# A nanobody at the strand and helices of a PqqD family protein

A phenylalanine sits on a strand of this target, its ring part of a nonpolar patch that continues onto an acidic helix. The target is a PqqD family protein from a Xanthomonadales bacterium, and the binder is a nanobody. Every structure and every shift in binding described here comes from computation, not measurement.

Target sequence: MAIGEVNQGGCFELLPGVVWQPLDDGVMLLDTAKGQYFELNPSGSRMFELLLRESSVAAVAERLLIEFDTDLAQLRPDLDALIEELEQAALIRPVRPAESRS

Starting nanobody: QVQLQESGGGLVQAGGSLRLSCAASGRSISPYTLGWYRQAPGKERELVATIDIYGTTNYADSVRGRFTIARDNAKNTVYLQMNSLNPEDTAVYYCNADSPVMRAGPDADYWGQGTQVTVSS

Computed backbone of the complex, before any changes:
């Protein structure tokens, strides 16, 4: 995904002014308003990408279980911690339900 | 981001105990590995103890069995209980928060300003 692209369809979305780009071993996120950047390692990068694509955190976890040789008891706390970290850094927010569309 | 402030240091007799606290503000400590480091005059900063998001602890050999790290995510605080102190424990103690998966810029680690512990013989 190119820098500046707003992701669609996921259970989380980037906050305004946050962009991201791939690195060799992960993803970089830039908060353009604060001039701060963040680097995710490979596992965090995959979790981040899926949060922007999948319809729910449960769906993200299901995808990760397919891609990695792990179990839900180990995976889910890691995923929840990353979500909290990304939210606390003001990089992502939950997508509101599409109430008017339904 | 997260701002860390140590407290609880001071002067204590050898064999005594102290409890250090590190209060965090601005952010929850929940997603971070928390640690205590120390630096004596003329020496390099060294690891004392860490506790990860799962509660798994690791200790430097020099403090194992005498020090206990604990985290209280609800109070946004990490503690270091120091027992059986000896003069070699004299140092400035720093708390640290580090993300296992996400780093901010070149100065990514969050550090407190430190608290002095002095153990008299």
């Amino acid at each position: 995904m190119a820098i500046g692209e707003v992701n669609q369809g996921g259970c989380f979305e980037l906050l305004p002014g946050v962009v991201w780009q791939p690195l060799d071993d992960g993803v970089m996120l830039l908060d353009t308003a604060k001039g701060q950047y963040f680097e995710l390692n490979p596992s965090g990068s995959r979790m981040f990408e899926l949060l922007l694509r999948e319809s729910s955190v449960a769906a993200v976890a299901e995808r990760l279980l397919i891609e990695f040789d792990t179990d839900l008891a180990q995976l889910r706390p890691d995923l929840d911690a990353l979500i909290e970290e990304l939210e606390q850094a003001a990089l992502i927010r939950p997508v509101r339900p599409a109430e008017s569309r339904s | 981001q997260v701002q860390l402030q140590e407290s609880g240091g001071g002067l204590v007799q050898a064999g005594g105990s102290l409890r250090l606290s590190c209060a965090a503000s601005g952010r929850s400590i929940s997603p971070y590995t928390l640690g205590w480091y120390r630096q004596a005059p003329g020496k390099e900063r060294e690891l004392v103890a860490t506790i990860d998001i799962y509660g798994t602890t690791n200790y430097a050999d020099s403090v194992r069995g005498r020090f206990t790290i604990a985290r209280d995510n609800a109070k946004n605080t990490v503690y270091l209980q120091m027992n059986s102190l000896n003069p070699e424990d004299t140092a400035v103690y720093y708390c640290n928060a580090d993300s296992p998966v996400m780093r901010a810029g070149p100065d990514a680690d969050y550090w407190g300003q430190g608290t002095q512990v002095t153990v008299s013989s």

Residues are numbered straight along each chain, without an antibody numbering scheme. The phenylalanine is the target's F38. The binder's CDR3 loop runs beside it, pairing backbone to backbone with the target's Y37, E39 and N41, while CDR1 and CDR2 lie along the helix carrying D78, E84 and E85. Each mutant is made from the template, meaning the best design so far, and compared with it. All changes are in the binder.

## CDR3 between strand and helices

V101F leaves the binder's predicted hold on the target tighter than the template's. Valine, in CDR3, touches only the target's N41. Phenylalanine keeps the backbone hydrogen bond to N41 and extends to G44, M47, D78 and L82, so the ring probably fills a partly nonpolar space between helices that valine is too short to reach. The binder's Y32 and Y54 also gain contact with the target's E85 and Q74, respectively. This mutant becomes the template.

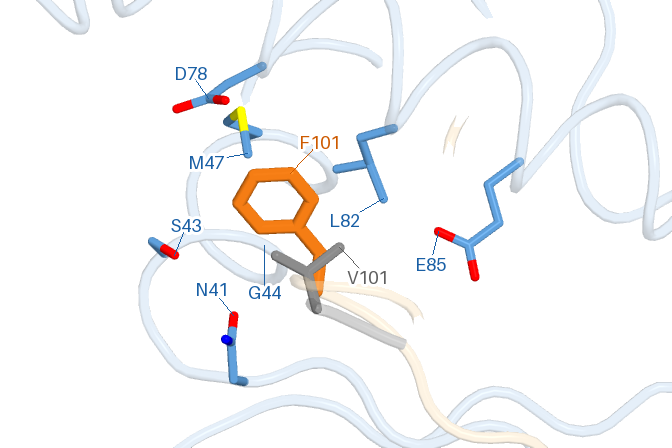
V101F near the target's N41, G44, M47, D78 and L82, with the old side chain in gray, the new one in orange and target residues in blue. Throughout, dashed lines are the polar contacts of just the one model drawn; the description keeps to bonds found in a majority of the models.

With S99R, predicted binding suffers. This CDR3 serine hydrogen-bonds to the target's E85, whereas arginine forms a salt bridge with D25 and the binder shifts. Its Y54 picks up the target's F68, but in CDR1, R27 loses contact with Q88 and S28 loses its bonds to E84 and Q88. The salt bridge apparently cannot repay what the shift costs, and serine stays.

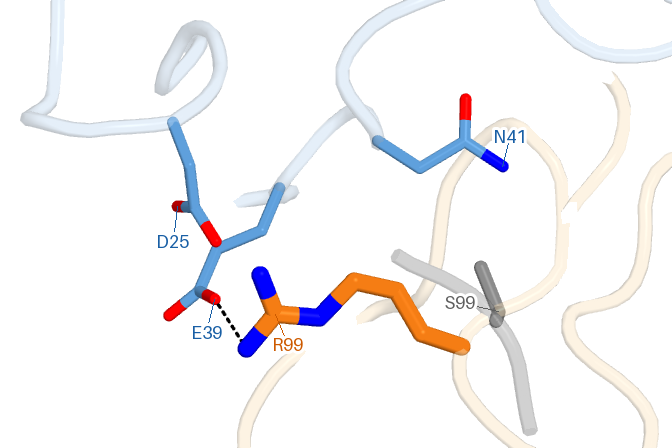
S99R near the target's D25, E39 and N41, with the old binder laid onto the new pose.

## CDR2 and its neighboring loops

Introducing Y32Q, I53W, Y54R and M102F together sharply decreases predicted affinity, and the binder docks differently. In CDR1, Q32 gives up the tyrosine's contact with the target's E85. CDR2 leaves the region around P77 and D78: W53 lies against P42, S43, R46 and F68, and R54 pairs with E67 while sitting near the like charge of R46. In CDR3, F102 keeps methionine's partners except L91. No one change can be blamed, and none is kept.

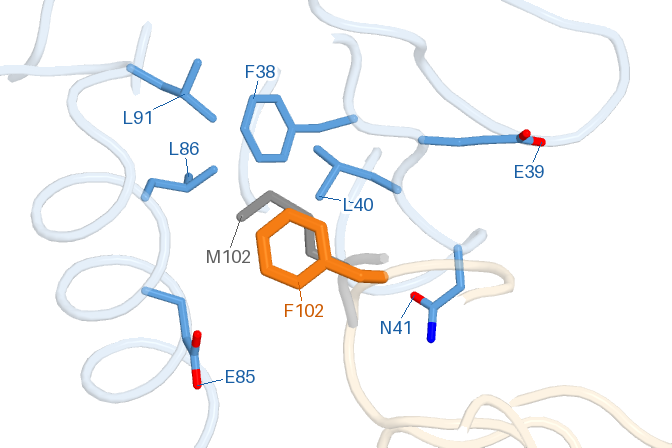
M102F among the target's F38, L40, E85, L86 and L91.

Here's what Y54F, P100I, R103G and A104S do as a set: they lower predicted affinity steeply, leaving no reliable bound structure. In the template, Y54 hydrogen-bonds to the target's D78 and the backbone of Q74. The backbones of P100 and R103 bond to N41 and E39, and A104 rests against F38. Removing a hydroxyl while making CDR3 more flexible could undermine both areas, though there are no new contacts to check this against. The template stands.

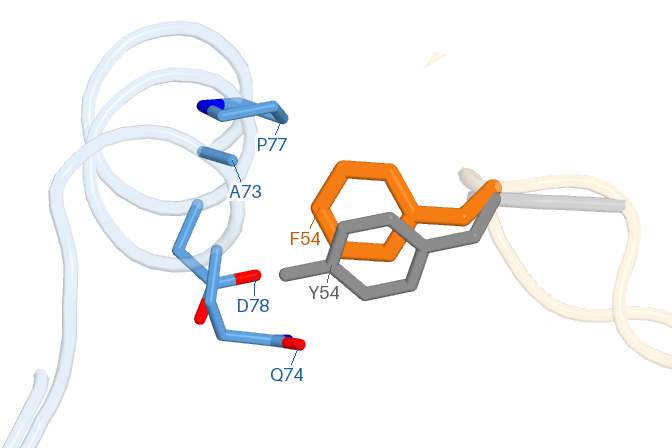
Y54F near the target's Q74, P77 and D78, with the mutant laid onto the earlier design's pose.

S99N leaves the modelled hold far looser, again without a trustworthy structure. Asparagine can hydrogen-bond, but it is bulkier than the serine that bonds to the target's E85. Since arginine also fares poorly here, the likely lesson is that position 99 needs a very small polar side chain. Serine remains.

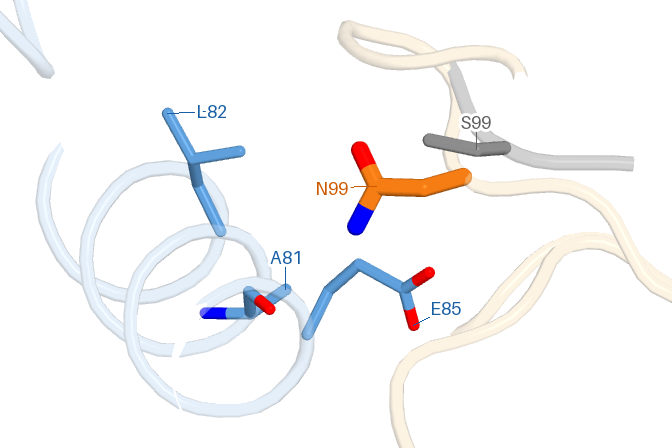
S99N beside the target's A81, L82 and E85.

With Y54F alone, computed binding declines. The CDR2 ring still lies against the target's Q74, P77 and D78, but without its hydroxyl it no longer hydrogen-bonds to D78 or the Q74 backbone. The binder's S28 also loses its bond to E84. The hydroxyl appears to secure the ring against this polar part of the helix, so tyrosine is retained.

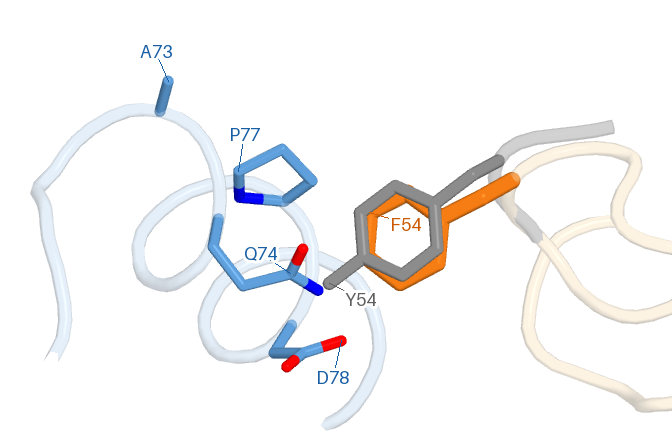
Y54F against the target's Q74, P77 and D78.

## CDR1 along the acidic helix

Introducing R27L, S28Q, S30K and P100N decreases predicted affinity. In CDR1, L27 only grazes the target's Q88, where arginine bonds to its backbone and also touches A89. Q28 keeps a backbone bond to Q88, but neither it nor K30 reproduces the serines' hydrogen bonds to E84, despite lysine's complementary charge. In CDR3, N100 preserves the backbone bond to N41.

The binder's I53 and P106 gain contact with the target's P77 and Y37, respectively. The lost CDR1 bonds plausibly outweigh those gains, although the changes cannot be separated. All are dropped.

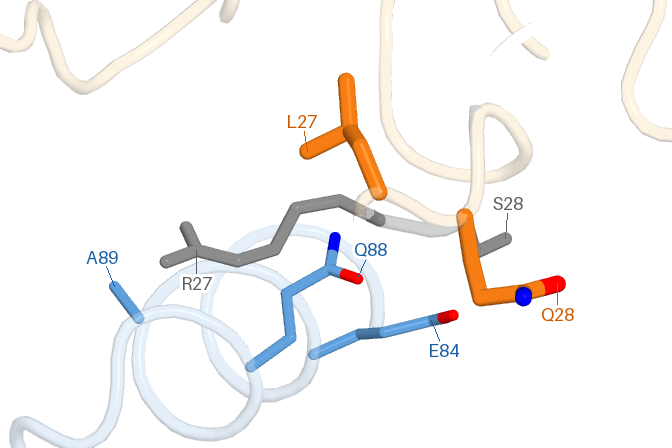
S28Q and R27L near the target's E84, Q88 and A89.

Here's what P31Y does: it greatly lowers predicted affinity, and no dependable complex emerges. This CDR1 proline nestles against the target's A81, E84 and E85. Tyrosine may be too large for so close an approach to the helix, and it also removes proline's constraint on the loop. Proline stays.

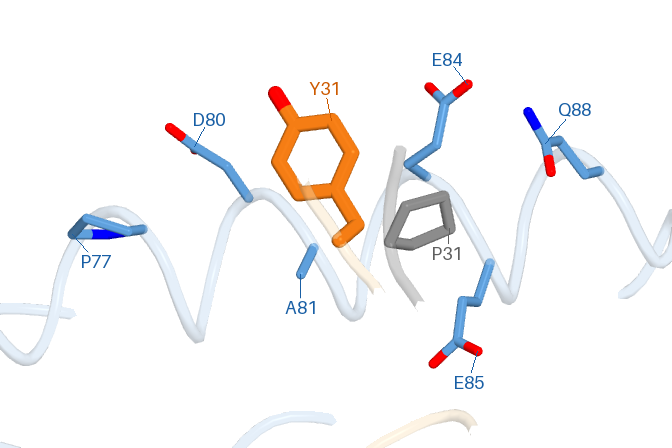
P31Y beside the target's A81, E84 and E85.

## Around the target's D78

P100K tightens the predicted hold. Proline at this CDR3 position offers only a backbone hydrogen bond to the target's N41. Lysine keeps that bond, lays its side chain against D78 and forms a salt bridge with it. The binder's I53 also gains contact with P77, and F101 with S43. A long, positive side chain seems well suited here because it reaches an acid without disturbing the backbone pairing. This mutant is the new template.

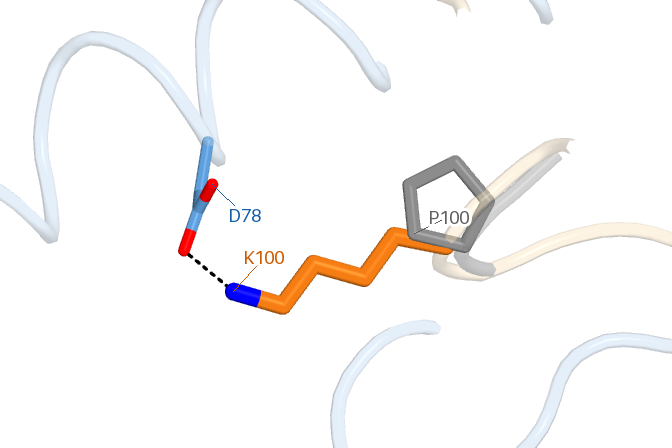
P100K next to the target's D78.

With I53R, Y54V, F101T and G105S combined, predicted binding suffers badly and the binder shifts. In CDR2, R53 touches the target's A81 instead of P77, while V54 keeps P77 but loses tyrosine's hydrogen bonds. In CDR3, T101 retains N41 and G44 but falls short of S43, M47, D78 and L82. S105 keeps glycine's backbone bond to Y37, and over in CDR1, S28 lets go of E84.

Losing both rings is a reasonable explanation, consistent with the single changes at 54 and 101, but this mutant cannot apportion the damage. The template is unchanged.

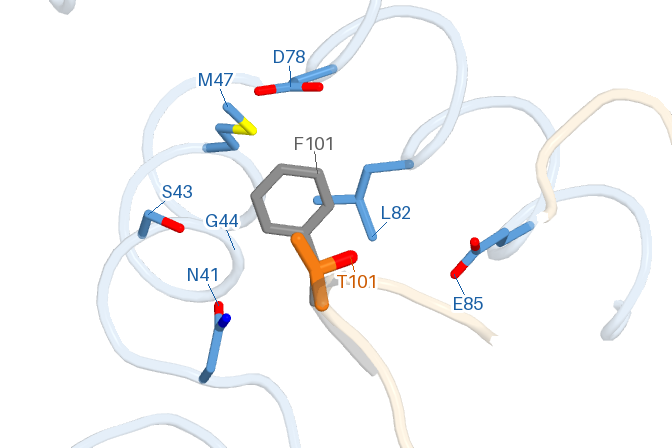
F101T near the target's N41, G44, M47, D78 and L82.

## The F38 patch and the helix beside it

Introducing T33G, D98I, M102F and D107E increases predicted affinity. Position 33 in CDR1 and position 98 in CDR3 make no lasting target contact before or after, so any effect is presumably indirect. F102 occupies the same patch as methionine, formed by the target's F38, L40, E85, L86 and L91. E107 reaches F38 and A89, where aspartate had no stable contact, though it brings a negative charge near E85.

Elsewhere, the binder's R103 gains salt bridges with the target's D25 and E39. Y54 loses its bond to the Q74 backbone, F101 loses S43, and A104 leaves F38. Better coverage of the patch and the new charge pairs may both help, but no single change earns the credit, and M102F also appeared in an earlier, poorly performing mutant. The whole set enters the template.

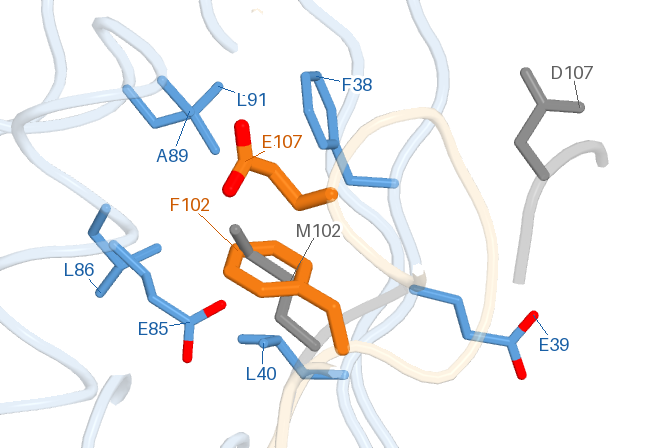
M102F and D107E around the target's F38, L40, E85, L86, A89 and L91.

Here's what P31G does: it cuts predicted affinity severely. Glycine merely brushes the target's A81 and E85, where proline fits closely against both and E84. The binder's Y54 also loses contact with P77. With both a larger and a smaller residue faring badly, proline's compact shape and rigidity seem to be what this CDR1 position needs. It is kept.

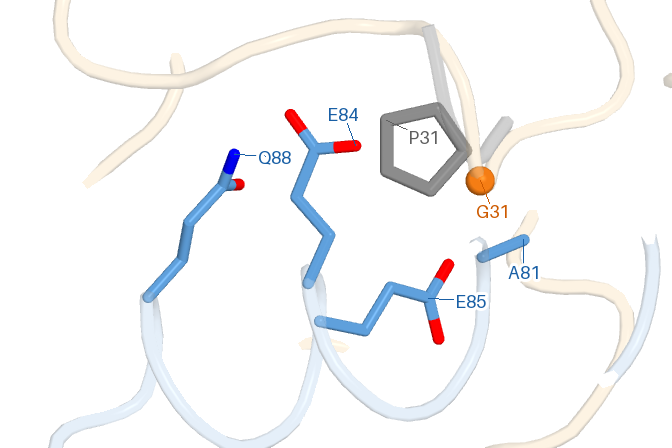
P31G facing the target's A81, E84 and E85.

## Along the strand at E39

R103Q leaves the predicted hold about as it was. Glutamine gives up this CDR3 arginine's salt bridges with the target's D25 and E39. It keeps the backbone pairing with E39 and the contacts with E39, L40 and N41, and adds a hydrogen bond to the L40 backbone. Either the salt bridges are worth little or the new bond compensates. The template keeps arginine.

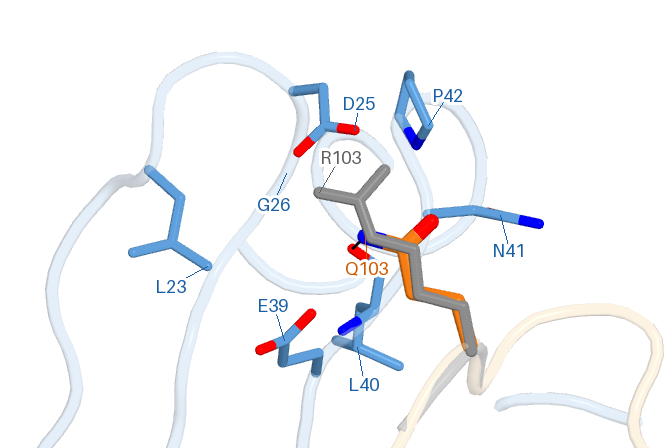
R103Q near the target's D25, E39, L40 and N41.

With A104K, computed binding is essentially unaffected. In the current template, this CDR3 alanine touches the target's E39 and pairs with its backbone. Lysine does both and adds a salt bridge to E39. Charge pairs often gain little when water competes for them, which may be the case here. Alanine stays.

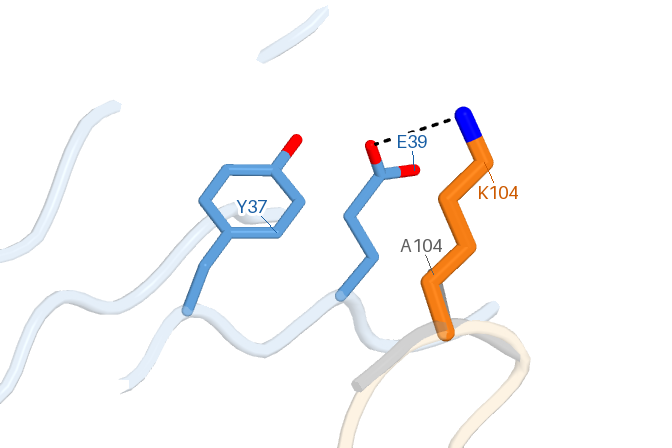
A104K beside the target's Y37 and E39.

## E84 and the core of the site

Introducing S30D decreases predicted affinity by a wide margin. The CDR1 serine hydrogen-bonds to the target's E84, and aspartate replaces that bond with a negative charge beside another. Repulsion and the lost bond probably both contribute. Since lysine made little contact here in an earlier combination, a short hydrogen-bond donor looks the best fit, and serine is retained.

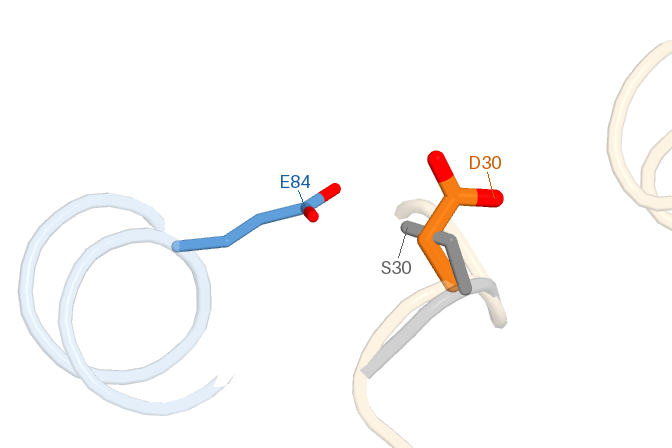
S30D next to the target's E84.

Here's what G33T, I98G, K100M and F102M do together: they lower predicted affinity drastically, with no credible bound structure. Methionine at 100 cannot form lysine's salt bridge to the target's D78, and methionine at 102 removes the ring from the F38 patch. Positions 33 and 98 have no steady target contacts to lose, though glycine at 98 could loosen CDR3. Because T33 and M102 both occur in earlier templates, the size of the drop is hard to assign. None of these changes is adopted.

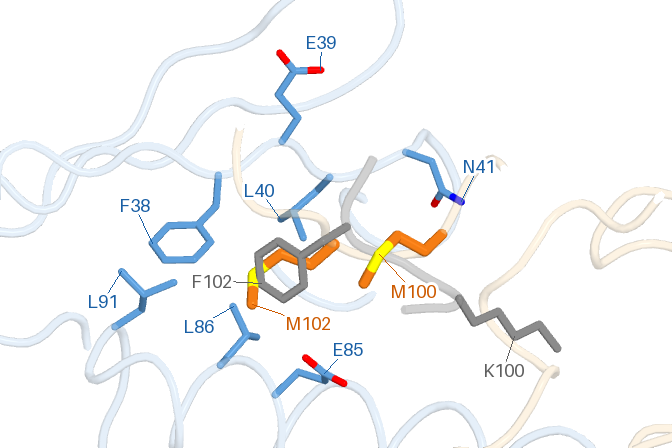
F102M and K100M near the target's F38, L40, N41, E85, L86 and L91.

## The whole interface

The best design carries T33G, D98I, P100K, V101F, M102F and D107E. It is predicted to bind far better than the starting nanobody, with moderate confidence in the modelled interface.

Final nanobody: QVQLQESGGGLVQAGGSLRLSCAASGRSISPYGLGWYRQAPGKERELVATIDIYGTTNYADSVRGRFTIARDNAKNTVYLQMNSLNPEDTAVYYCNAISKFFRAGPEADYWGQGTQVTVSS

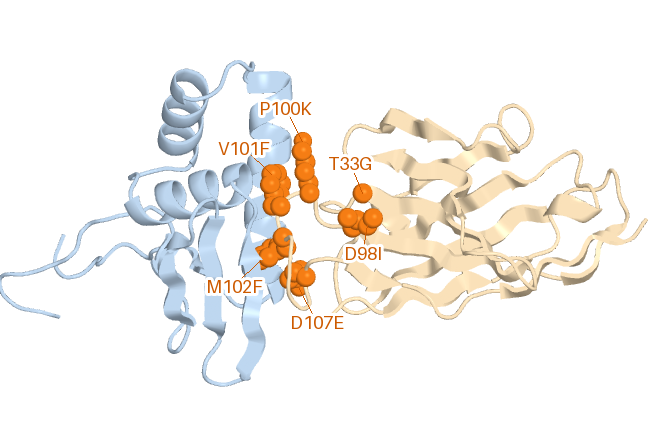
The final complex, with the target in pale blue, the binder in pale orange and side chains that differ from the start as orange spheres.

The predictions favor a CDR3 that pairs its backbone with the target's E39 and N41 and presents large nonpolar side chains. The binder's position 101 wants an aromatic ring reaching M47 and L82, while 102 covers F38, L40, L86 and L91 with phenylalanine or methionine. The benefit of G33, I98, F102 and E107 is supported only as a group.

Along the acidic helix, the predictions favor lysine at 100 and tyrosine at 54 for the target's D78, serine at 99 for E85, and proline at 31 against A81. They also favor serine at 30 for E84 and, less certainly, keeping R27 and S28 near Q88.

They argue against enlarging 99, replacing the proline at 31, removing the hydroxyl at 54 or placing an acid at 30. Positive charge needs the right position: it improves predicted binding at 100, weakens it at 99 and makes little difference at 103 or 104.